Interviewer: The target is the DMAP1-binding domain of human N-acetylglucosamine-1-phosphotransferase subunit gamma.

Its sequence is: VYPTLPEALQRQWDQVEQDLADELITPQGHEKLLRTLFEDAGYLKTPEENEPTQLEGGPDSLGFETLENCRKAHKELSKEIKRLKGLLTQHGIPYTRPTETSNL

The starting minibinder is: LREYAKMMTLNQIREARELSMRIMIITEDKRKIRIARRSMRTLTRVYNKVEKGKMSFKEALMEIKRILNEAMRLLQ

This is the structural model for those sequences.
């Protein structure tokens, strides 16, 4: 059994990514929407914790110099994932993408 | 925040694993199947390590990138 994100959370996440790609939101708005989305799902908490930072891991758990560098790496991988999904579609995998030409 | 970065990393690991599985489904090439299955095992291990804090996000993303590049080569 694999740990997976709830499908509802994944759909909401995909929507926020699409809004950014359509330039309906700024990168700052994108980050705030994702933060709110994950807080509502219980994955993020506001910083009111008395817990030692060791529980969250230190900066070395990130591996990047900054969270911005990590975010850039995530964005780059999202492009690669999207490209691979396109290749799989060419090979006849029924991987439905939310394109405007889809008949709903 | 770092928890947000963790969730993004875990999600991308899951997506890469799903894509590797789909390669296994569409190909009949035994070598490509073996490579994709190995990639799935690696991504499952990476997911668990990141979740437990035993692997940095940078290392995880580097593994995902390598696996995605290999997967794209298999589809050409």
């Amino acid at each position: 059994v694999y740990p997976t994100l709830p499908e509802a959370l994944q759909r909401q996440w995909d929507q926020v990514e699409q809004d950014l790609a359509d330039e309906l939101i700024t990168p700052q708005g994108h980050e705030k929407l994702l933060r709110t989305l994950f807080e509502d799902a219980g994955y993020l908490k506001t910083p009111e914790e008395n817990e030692p930072t060791q529980l969250e891991g230190g900066p070395d758990s990130l591996g990047f110099e900054t969270l911005e560098n990590c975010r850039k790496a995530h964005k780059e991988l999202s492009k690669e994932i999207k490209r691979l999904k396109g290749l799989l579609t060419q090979h006849g995998i029924p991987y439905t993408r939310p394109t405007e030409t889809s008949n709903l | 925040l770092r928890e947000y970065a963790k969730m993004m990393t875990l999600n991308q690991i899951r997506e890469a694993r799903e894509l590797s599985m789909r390669i296994m489904i569409i190909t009949e090439d035994k070598r490509k199947i073996r490579i994709a299955r190995r990639s799935m095992r690696t991504l499952t291990r990476v997911y668990n390590k990141v979740e437990k804090g035993k692997m940095s996000f940078k290392e995880a993303l580097m593994e995902i990138k390598r696996i995605l590049n290999e997967a794209m080569r298999l589809l050409q």

Designer: Every structure and outcome here is a computed prediction, with no experimental measurement behind it.

Interviewer: How does the binder's Thr44 to Val variant compare with the starting design?

Designer: It is predicted to bind about as well, so the starting design stays. Thr44 has no stable target contact, and the similarly sized valine only grazes target Thr36.

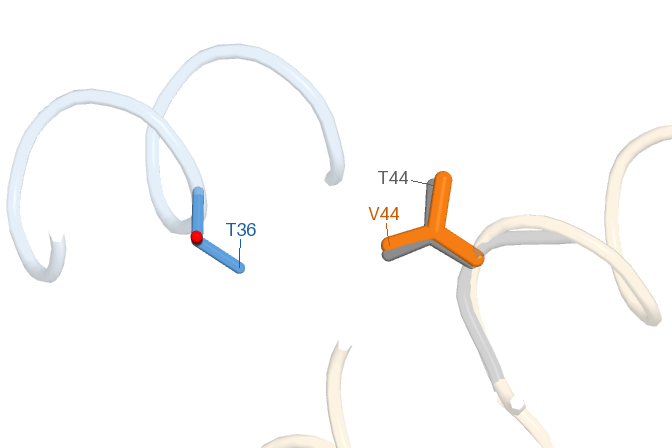
Thr44 to Val near target Thr36, with the old side chain gray, the new one orange and target residues blue. The close-ups each come from a single predicted structure, whose polar contacts are dashed; a bond that most other predictions lack is treated as absent in the text.

Interviewer: Can I order Met7 to Val with Arg17 to Glu without losing binding?

Designer: Yes, predicted binding holds steady, though without a gain neither is kept. Binder position 7 loses target Phe38, while position 17 picks up target Thr36, so the changes may offset each other.

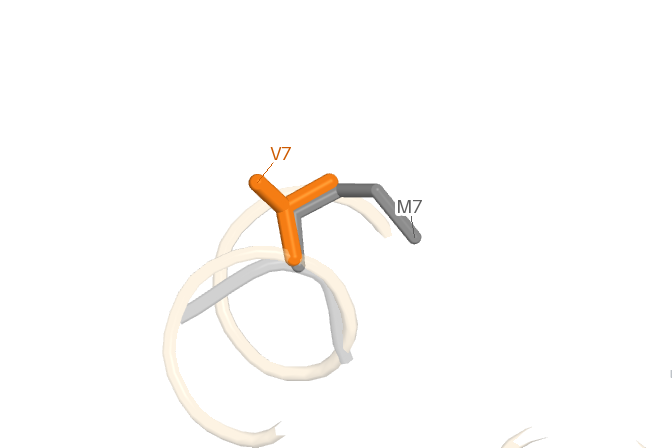
Met7 to Val, with no target residue close enough to draw.

Interviewer: Do Asn11 to Trp, Tyr47 to Gln and Leu61 to Trp favor or disfavor binding?

Designer: Neither, by prediction, and they are set aside. Of the original three, only Leu61 holds the target, at Phe64, Ala73, His74 and Leu77. The variant cannot be placed reliably, so the tie doesn't show that tryptophan fits there.

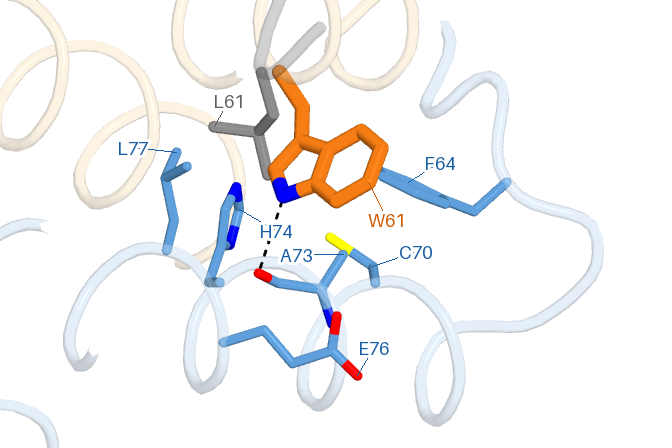
Leu61 to Trp among target Phe64, Ala73, His74 and Leu77.

Interviewer: Is a variant with Ser56 to Asp and Ala71 to Met stronger or weaker?

Designer: About on par in the predictions, so it is dropped. Binder Asp56 settles against target Ser61 and Gly63, while the longer methionine reaches only target Leu84, as alanine already does.

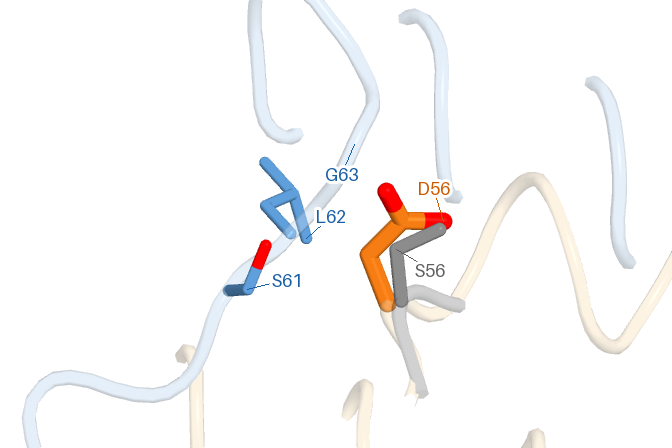
Ser56 to Asp beside target Ser61, Leu62 and Gly63.

Interviewer: Do Arg2 to Ser and Ser56 to Tyr push affinity up or down?

Designer: Neither direction is predicted, and neither is kept. Both original residues only brush the target around Ser61. The new pose is too uncertain to interpret.

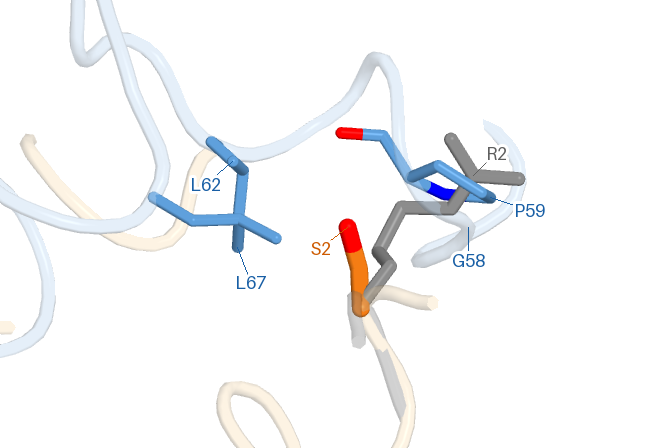
Arg2 to Ser near target Gly58, Pro59, Leu62 and Leu67.

Interviewer: I'm thinking about Leu1 to Ser with Ile26 to Val. Worth it?

Designer: Probably, yes. A gain is predicted, making this the best design so far. Binder Ser1 skims target Leu67 and Arg71. Valine keeps isoleucine's contact with target His91 but loses Leu88 and Ile93. The pose shifts, and these contacts don't explain the gain.

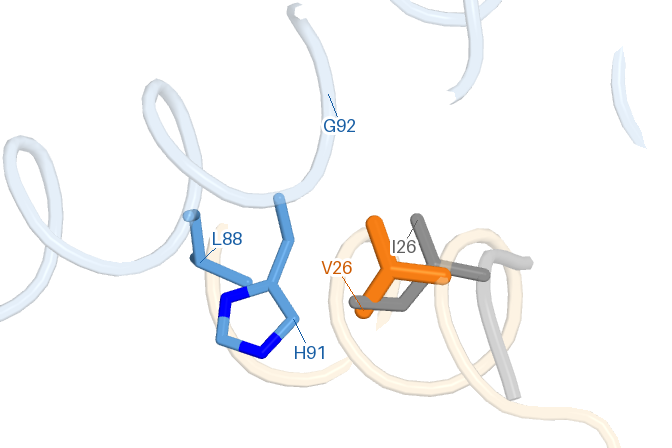
Ile26 to Val beside target Leu88, His91 and Gly92.

Interviewer: How does Lys58 to Gln compare with that design?

Designer: It is predicted to bind slightly more weakly, so lysine stays. Both form a backbone hydrogen bond with target Leu62 and rest on Gly63 and Phe64. The cost may lie in the shifted pose, where binder Val26 leaves target His91 and binder Lys65 leaves target Leu77.

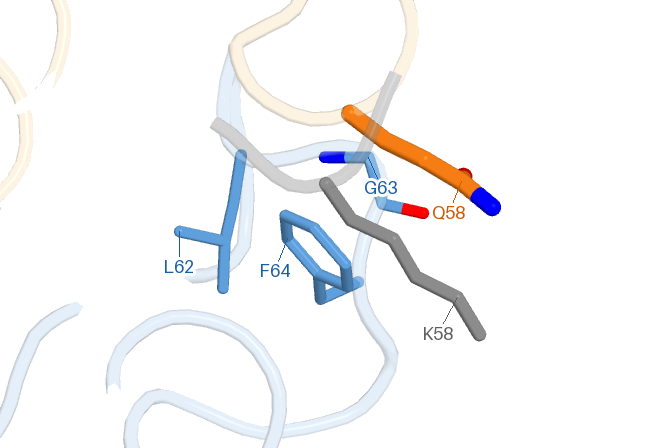
Lys58 to Gln against target Leu62, Gly63 and Phe64.

Interviewer: Can I order Arg2 to Lys with Val26 to Ile without losing binding?

Designer: Yes, binding is expected to hold, though neither is carried forward. Lysine preserves arginine's charge and its hydrogen bonds to target Ser61 and the Gly58 backbone. Isoleucine, like valine, lies against target His91.

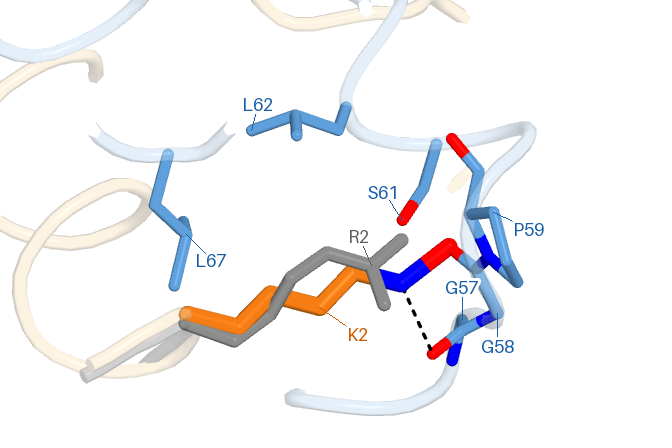
Arg2 to Lys near target Gly57, Gly58 and Ser61.

Interviewer: Do Arg17 to Asn, Ile25 to Met and Ser56 to Asn favor binding or disfavor it?

Designer: They are predicted to do neither and are dropped. Asn17 finds target Tyr2, the methionine finds target Ile93, and binder position 56 extends from target Ser61 to Leu62 and Gly63. Binder Val26 loses target His91, however. New contacts need not mean improvement.

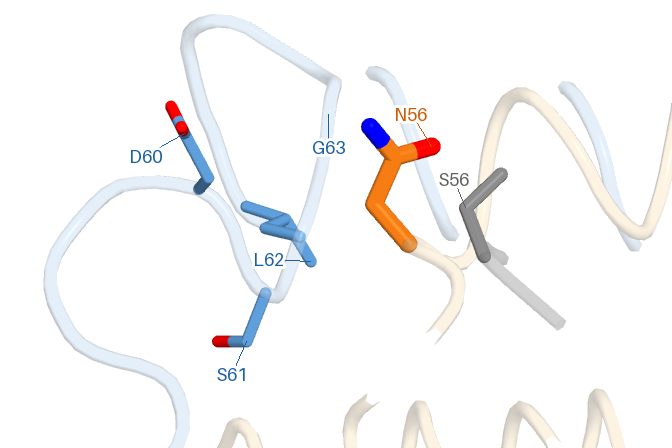
Ser56 to Asn beside target Asp60, Ser61, Leu62 and Gly63.

Interviewer: Is the variant with Ser1 to Leu and Met21 to Glu stronger or weaker?

Designer: Weaker, by prediction, so both are discarded. Beforehand, binder Ser1 makes only glancing contact and Met21 nothing lasting. Afterward there is no dependable pose, so I can't tell whether the restored leucine or the new charge is responsible.

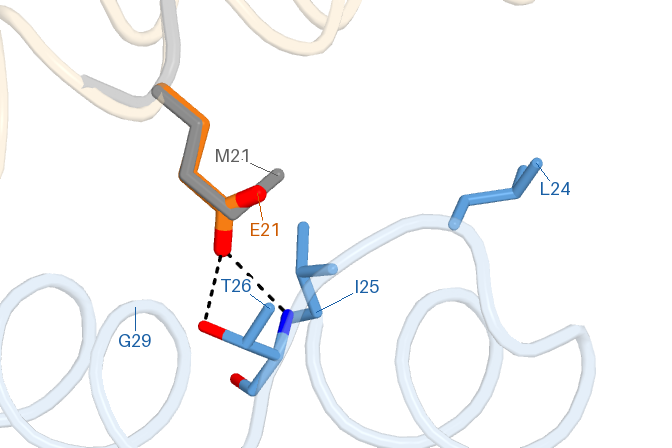
Met21 to Glu with target Leu24, Ile25, Thr26 and Gly29.

Interviewer: In your opinion, does Met72 to Ser move affinity up or down?

Designer: Slightly up in the predictions, and it is kept. Methionine lies across target Glu80, Arg83 and Leu84, whereas serine hydrogen-bonds to Arg83. A small polar group may suit that charged edge. Meanwhile target Leu84 gains binder Leu68 and loses binder Ala71.

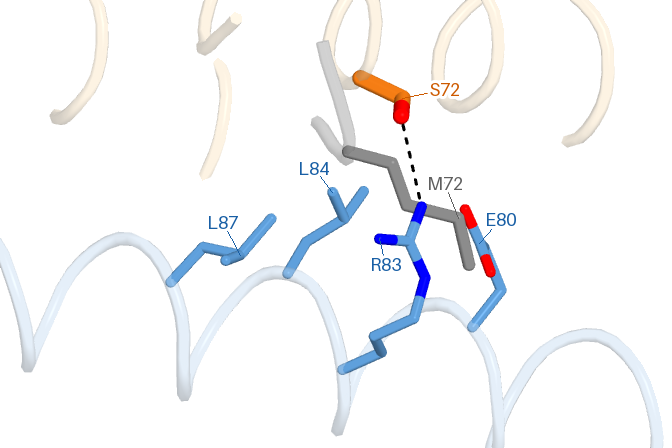
Met72 to Ser near target Glu80, Arg83, Leu84 and Leu87.

Interviewer: Is Lys58 to Gln with Ser72 to Lys worth it?

Designer: Probably not; binding is predicted to fall, so neither stays. Binder position 58 keeps its contacts. Lys72 gains a salt bridge to target Glu80 but replaces the hydrogen bond to target Arg83 with a nearby like charge. Repulsion is plausible, though glutamine alone is slightly unfavorable in the earlier variant.

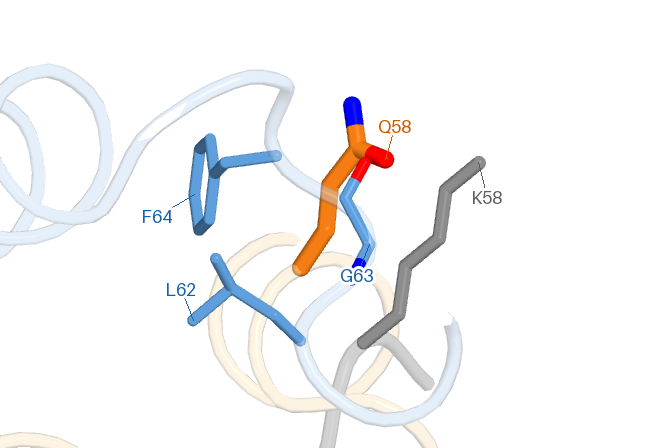
Lys58 to Gln beside target Leu62, Gly63 and Phe64.

Interviewer: How does a variant with Arg22 to Gln, Thr42 to Ile and Phe57 to Leu bind?

Designer: As modelled, much like the best design so far, which stays. Gln22 keeps target Leu88 but loses Tyr95, and binder position 42 remains out of steady contact. Leucine retains phenylalanine's backbone hydrogen bonds to target Ser61 and Leu62 but loses Cys70.

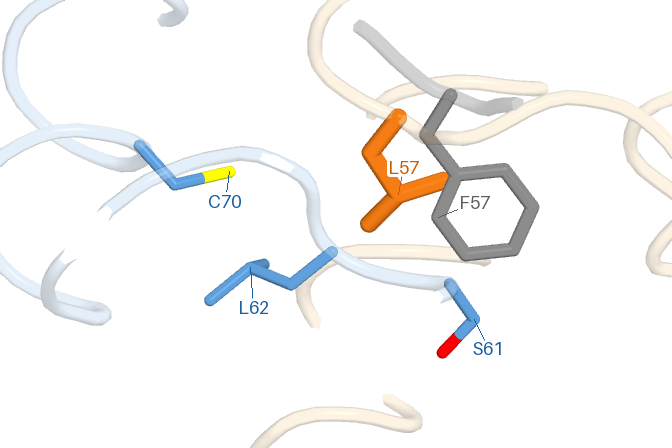
Phe57 to Leu near target Ser61, Leu62 and Cys70.

Interviewer: Can I order Thr42 to Ile, Lys49 to Leu and Phe57 to Leu without losing binding?

Designer: Yes, a slight improvement is predicted, and all three are kept. Leu57 again loses target Cys70, and binder positions 42 and 49 have no lasting target contact before or after. Binder Arg17 gains a salt bridge to target Glu31 as the pose shifts, but the substituted residues' contacts don't explain the gain.

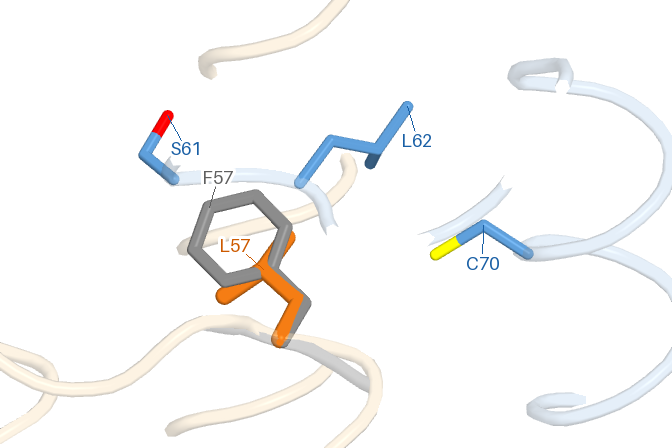
Phe57 to Leu by target Ser61, Leu62 and Cys70, with the old binder overlaid on the new pose.

Interviewer: Do Met21 to Ala and Glu28 to Gln favor or disfavor binding?

Designer: Neither, as computed, so they are left out. Binder Met21 now rests on target Trp13, Leu34 and Phe38, and alanine keeps both aromatic partners, which may suffice. Binder position 28 merely grazes the target either way.

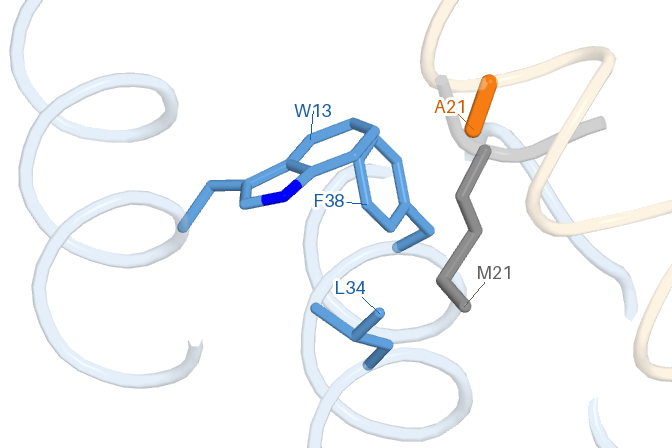
Met21 to Ala among target Trp13, Leu34 and Phe38.

Interviewer: Do Glu18 to Asn and Glu59 to Tyr give a stronger or weaker binder?

Designer: About on par, by prediction, and neither is kept. Asparagine removes a like charge near target Glu17, and tyrosine makes new contact with target Leu55 and Gly57. Losing the salt bridge from binder Arg17 to target Glu31 may offset that.

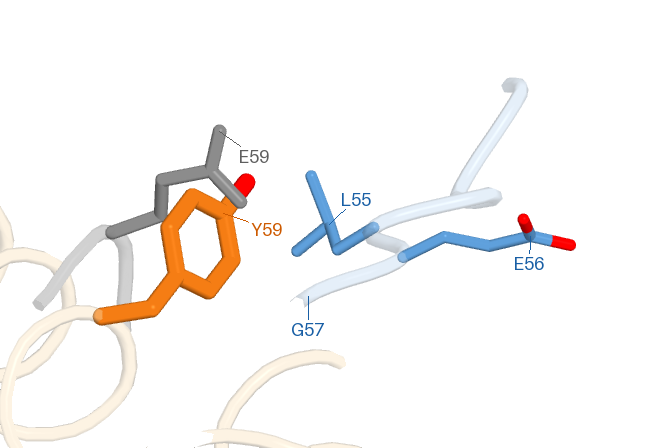
Glu59 to Tyr beside target Leu55, Glu56 and Gly57.

Interviewer: Which way do Arg2 to Val, Ile25 to Ser and Thr27 to Glu push affinity?

Designer: Down, in the predictions, so they are dropped. The binder adopts a different pose, its position 2 moving from target Leu67 to Glu65 and Thr66, while its position 27 stays unengaged. Serine loses isoleucine's hydrophobic contact with target Leu5 and Trp13, a plausible cost that this variant doesn't isolate.

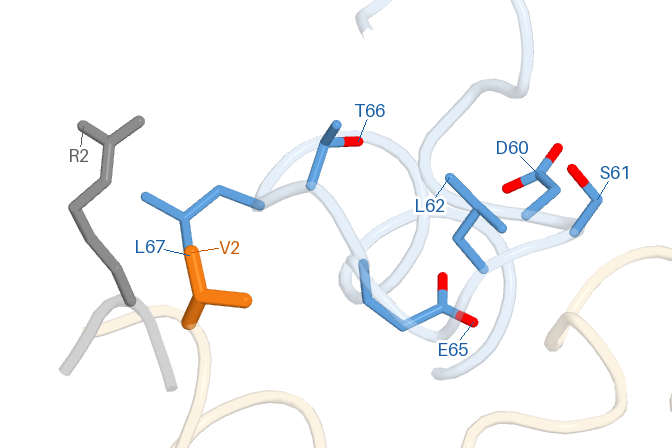
Arg2 to Val near target Glu65, Thr66 and Leu67.

Interviewer: What about Ala5 to Leu with Thr9 to Ile? Worth it?

Designer: Probably, yes. Binding is predicted to rise, and both are kept. Where alanine hardly reaches the target helix, leucine nestles against its Leu67, Cys70 and Arg71. Isoleucine gives up threonine's hydrogen bond to target His74. The pose shifts, and binder Arg38 gains salt bridges to target Asp19 and Asp22. Added packing and charge pairing may outweigh the lost bond, though neither substitution appears alone.

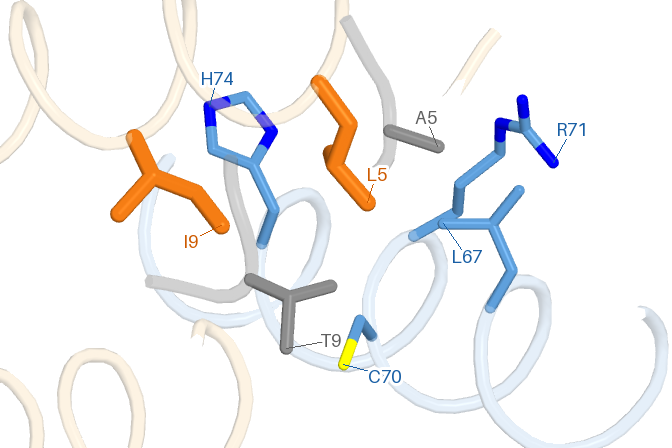
Ala5 to Leu and Thr9 to Ile against target Leu67, Cys70, Arg71 and His74.

Interviewer: How does Lys52 to Arg with Lys58 to Gln compare with the best design so far?

Designer: It is predicted to bind more tightly, and both are kept. Arginine forms a salt bridge to target Asp40, where binder Lys52 has no steady partner. Binder position 58 now only brushes the target, at Asp60 and Cys70 as lysine, or Thr66 and Cys70 as glutamine. The salt bridge may explain the gain, but glutamine has new surroundings, so its earlier results can't settle the credit.

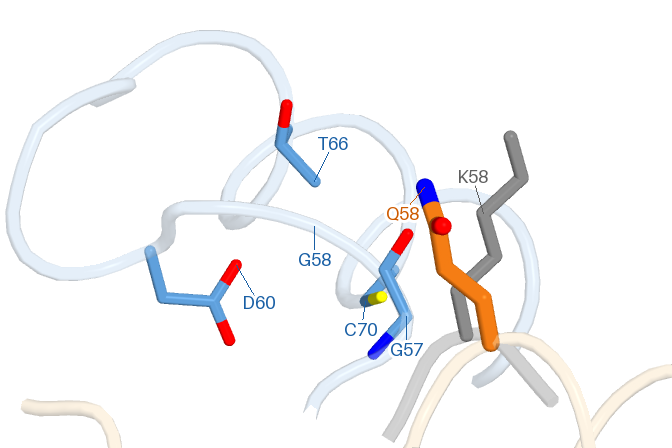
Lys58 to Gln near target Asp60, Thr66 and Cys70.

Interviewer: Which design is best overall?

Designer: That one, with a confidently modelled interface and far better predicted binding than the start: SREYLKMMILNQIREARELSMRIMIVTEDKRKIRIARRSMRILTRVYNLVERGKMSLQEALMEIKRILNEASRLLQ

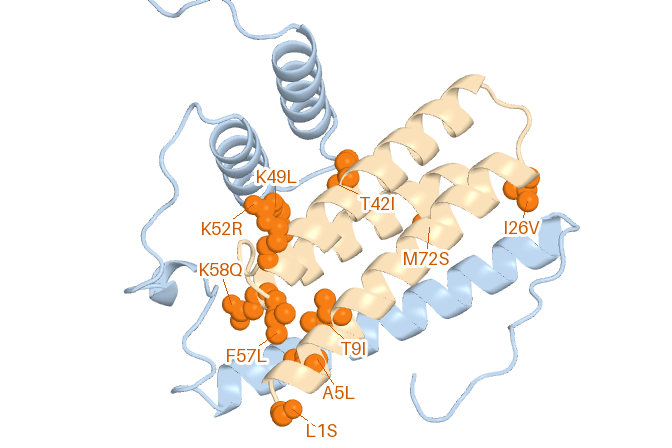
The final complex, with the target pale blue, the binder pale orange and side chains that differ from the start as orange spheres.

Interviewer: What does this target want from a binder?

Designer: The predictions favor hydrophobic side chains along the target helix from Leu67 to His91, supplied by binder Leu5, Met8, Leu19, Val26, Leu61, Ile64, Leu68 and Leu75. Polar contacts accompany them: binder Gln12 with target His74 and Ser78, binder Ser72 with target Arg83, and binder Arg2 with target Asp60.

They also favor positive charges facing the target's acidic residues. Binder Arg38 and Arg41 pair with target Asp19, binder Arg52 with target Asp40, and binder Lys54 with target Glu39. Nearby, binder Ile42 ends up against target Leu24 and Ile25, and binder Leu49 against target Leu33 and Thr36. Many of these positions are never varied, so their roles rest on the modelled structure.

As for what to avoid, the predictions disfavor variants with lysine beside target Arg83, glutamate at binder position 21 or serine at binder position 25, though each comes with other substitutions. Glutamine at binder position 58 appears in both losses and a gain, so it is best judged in the pose at hand.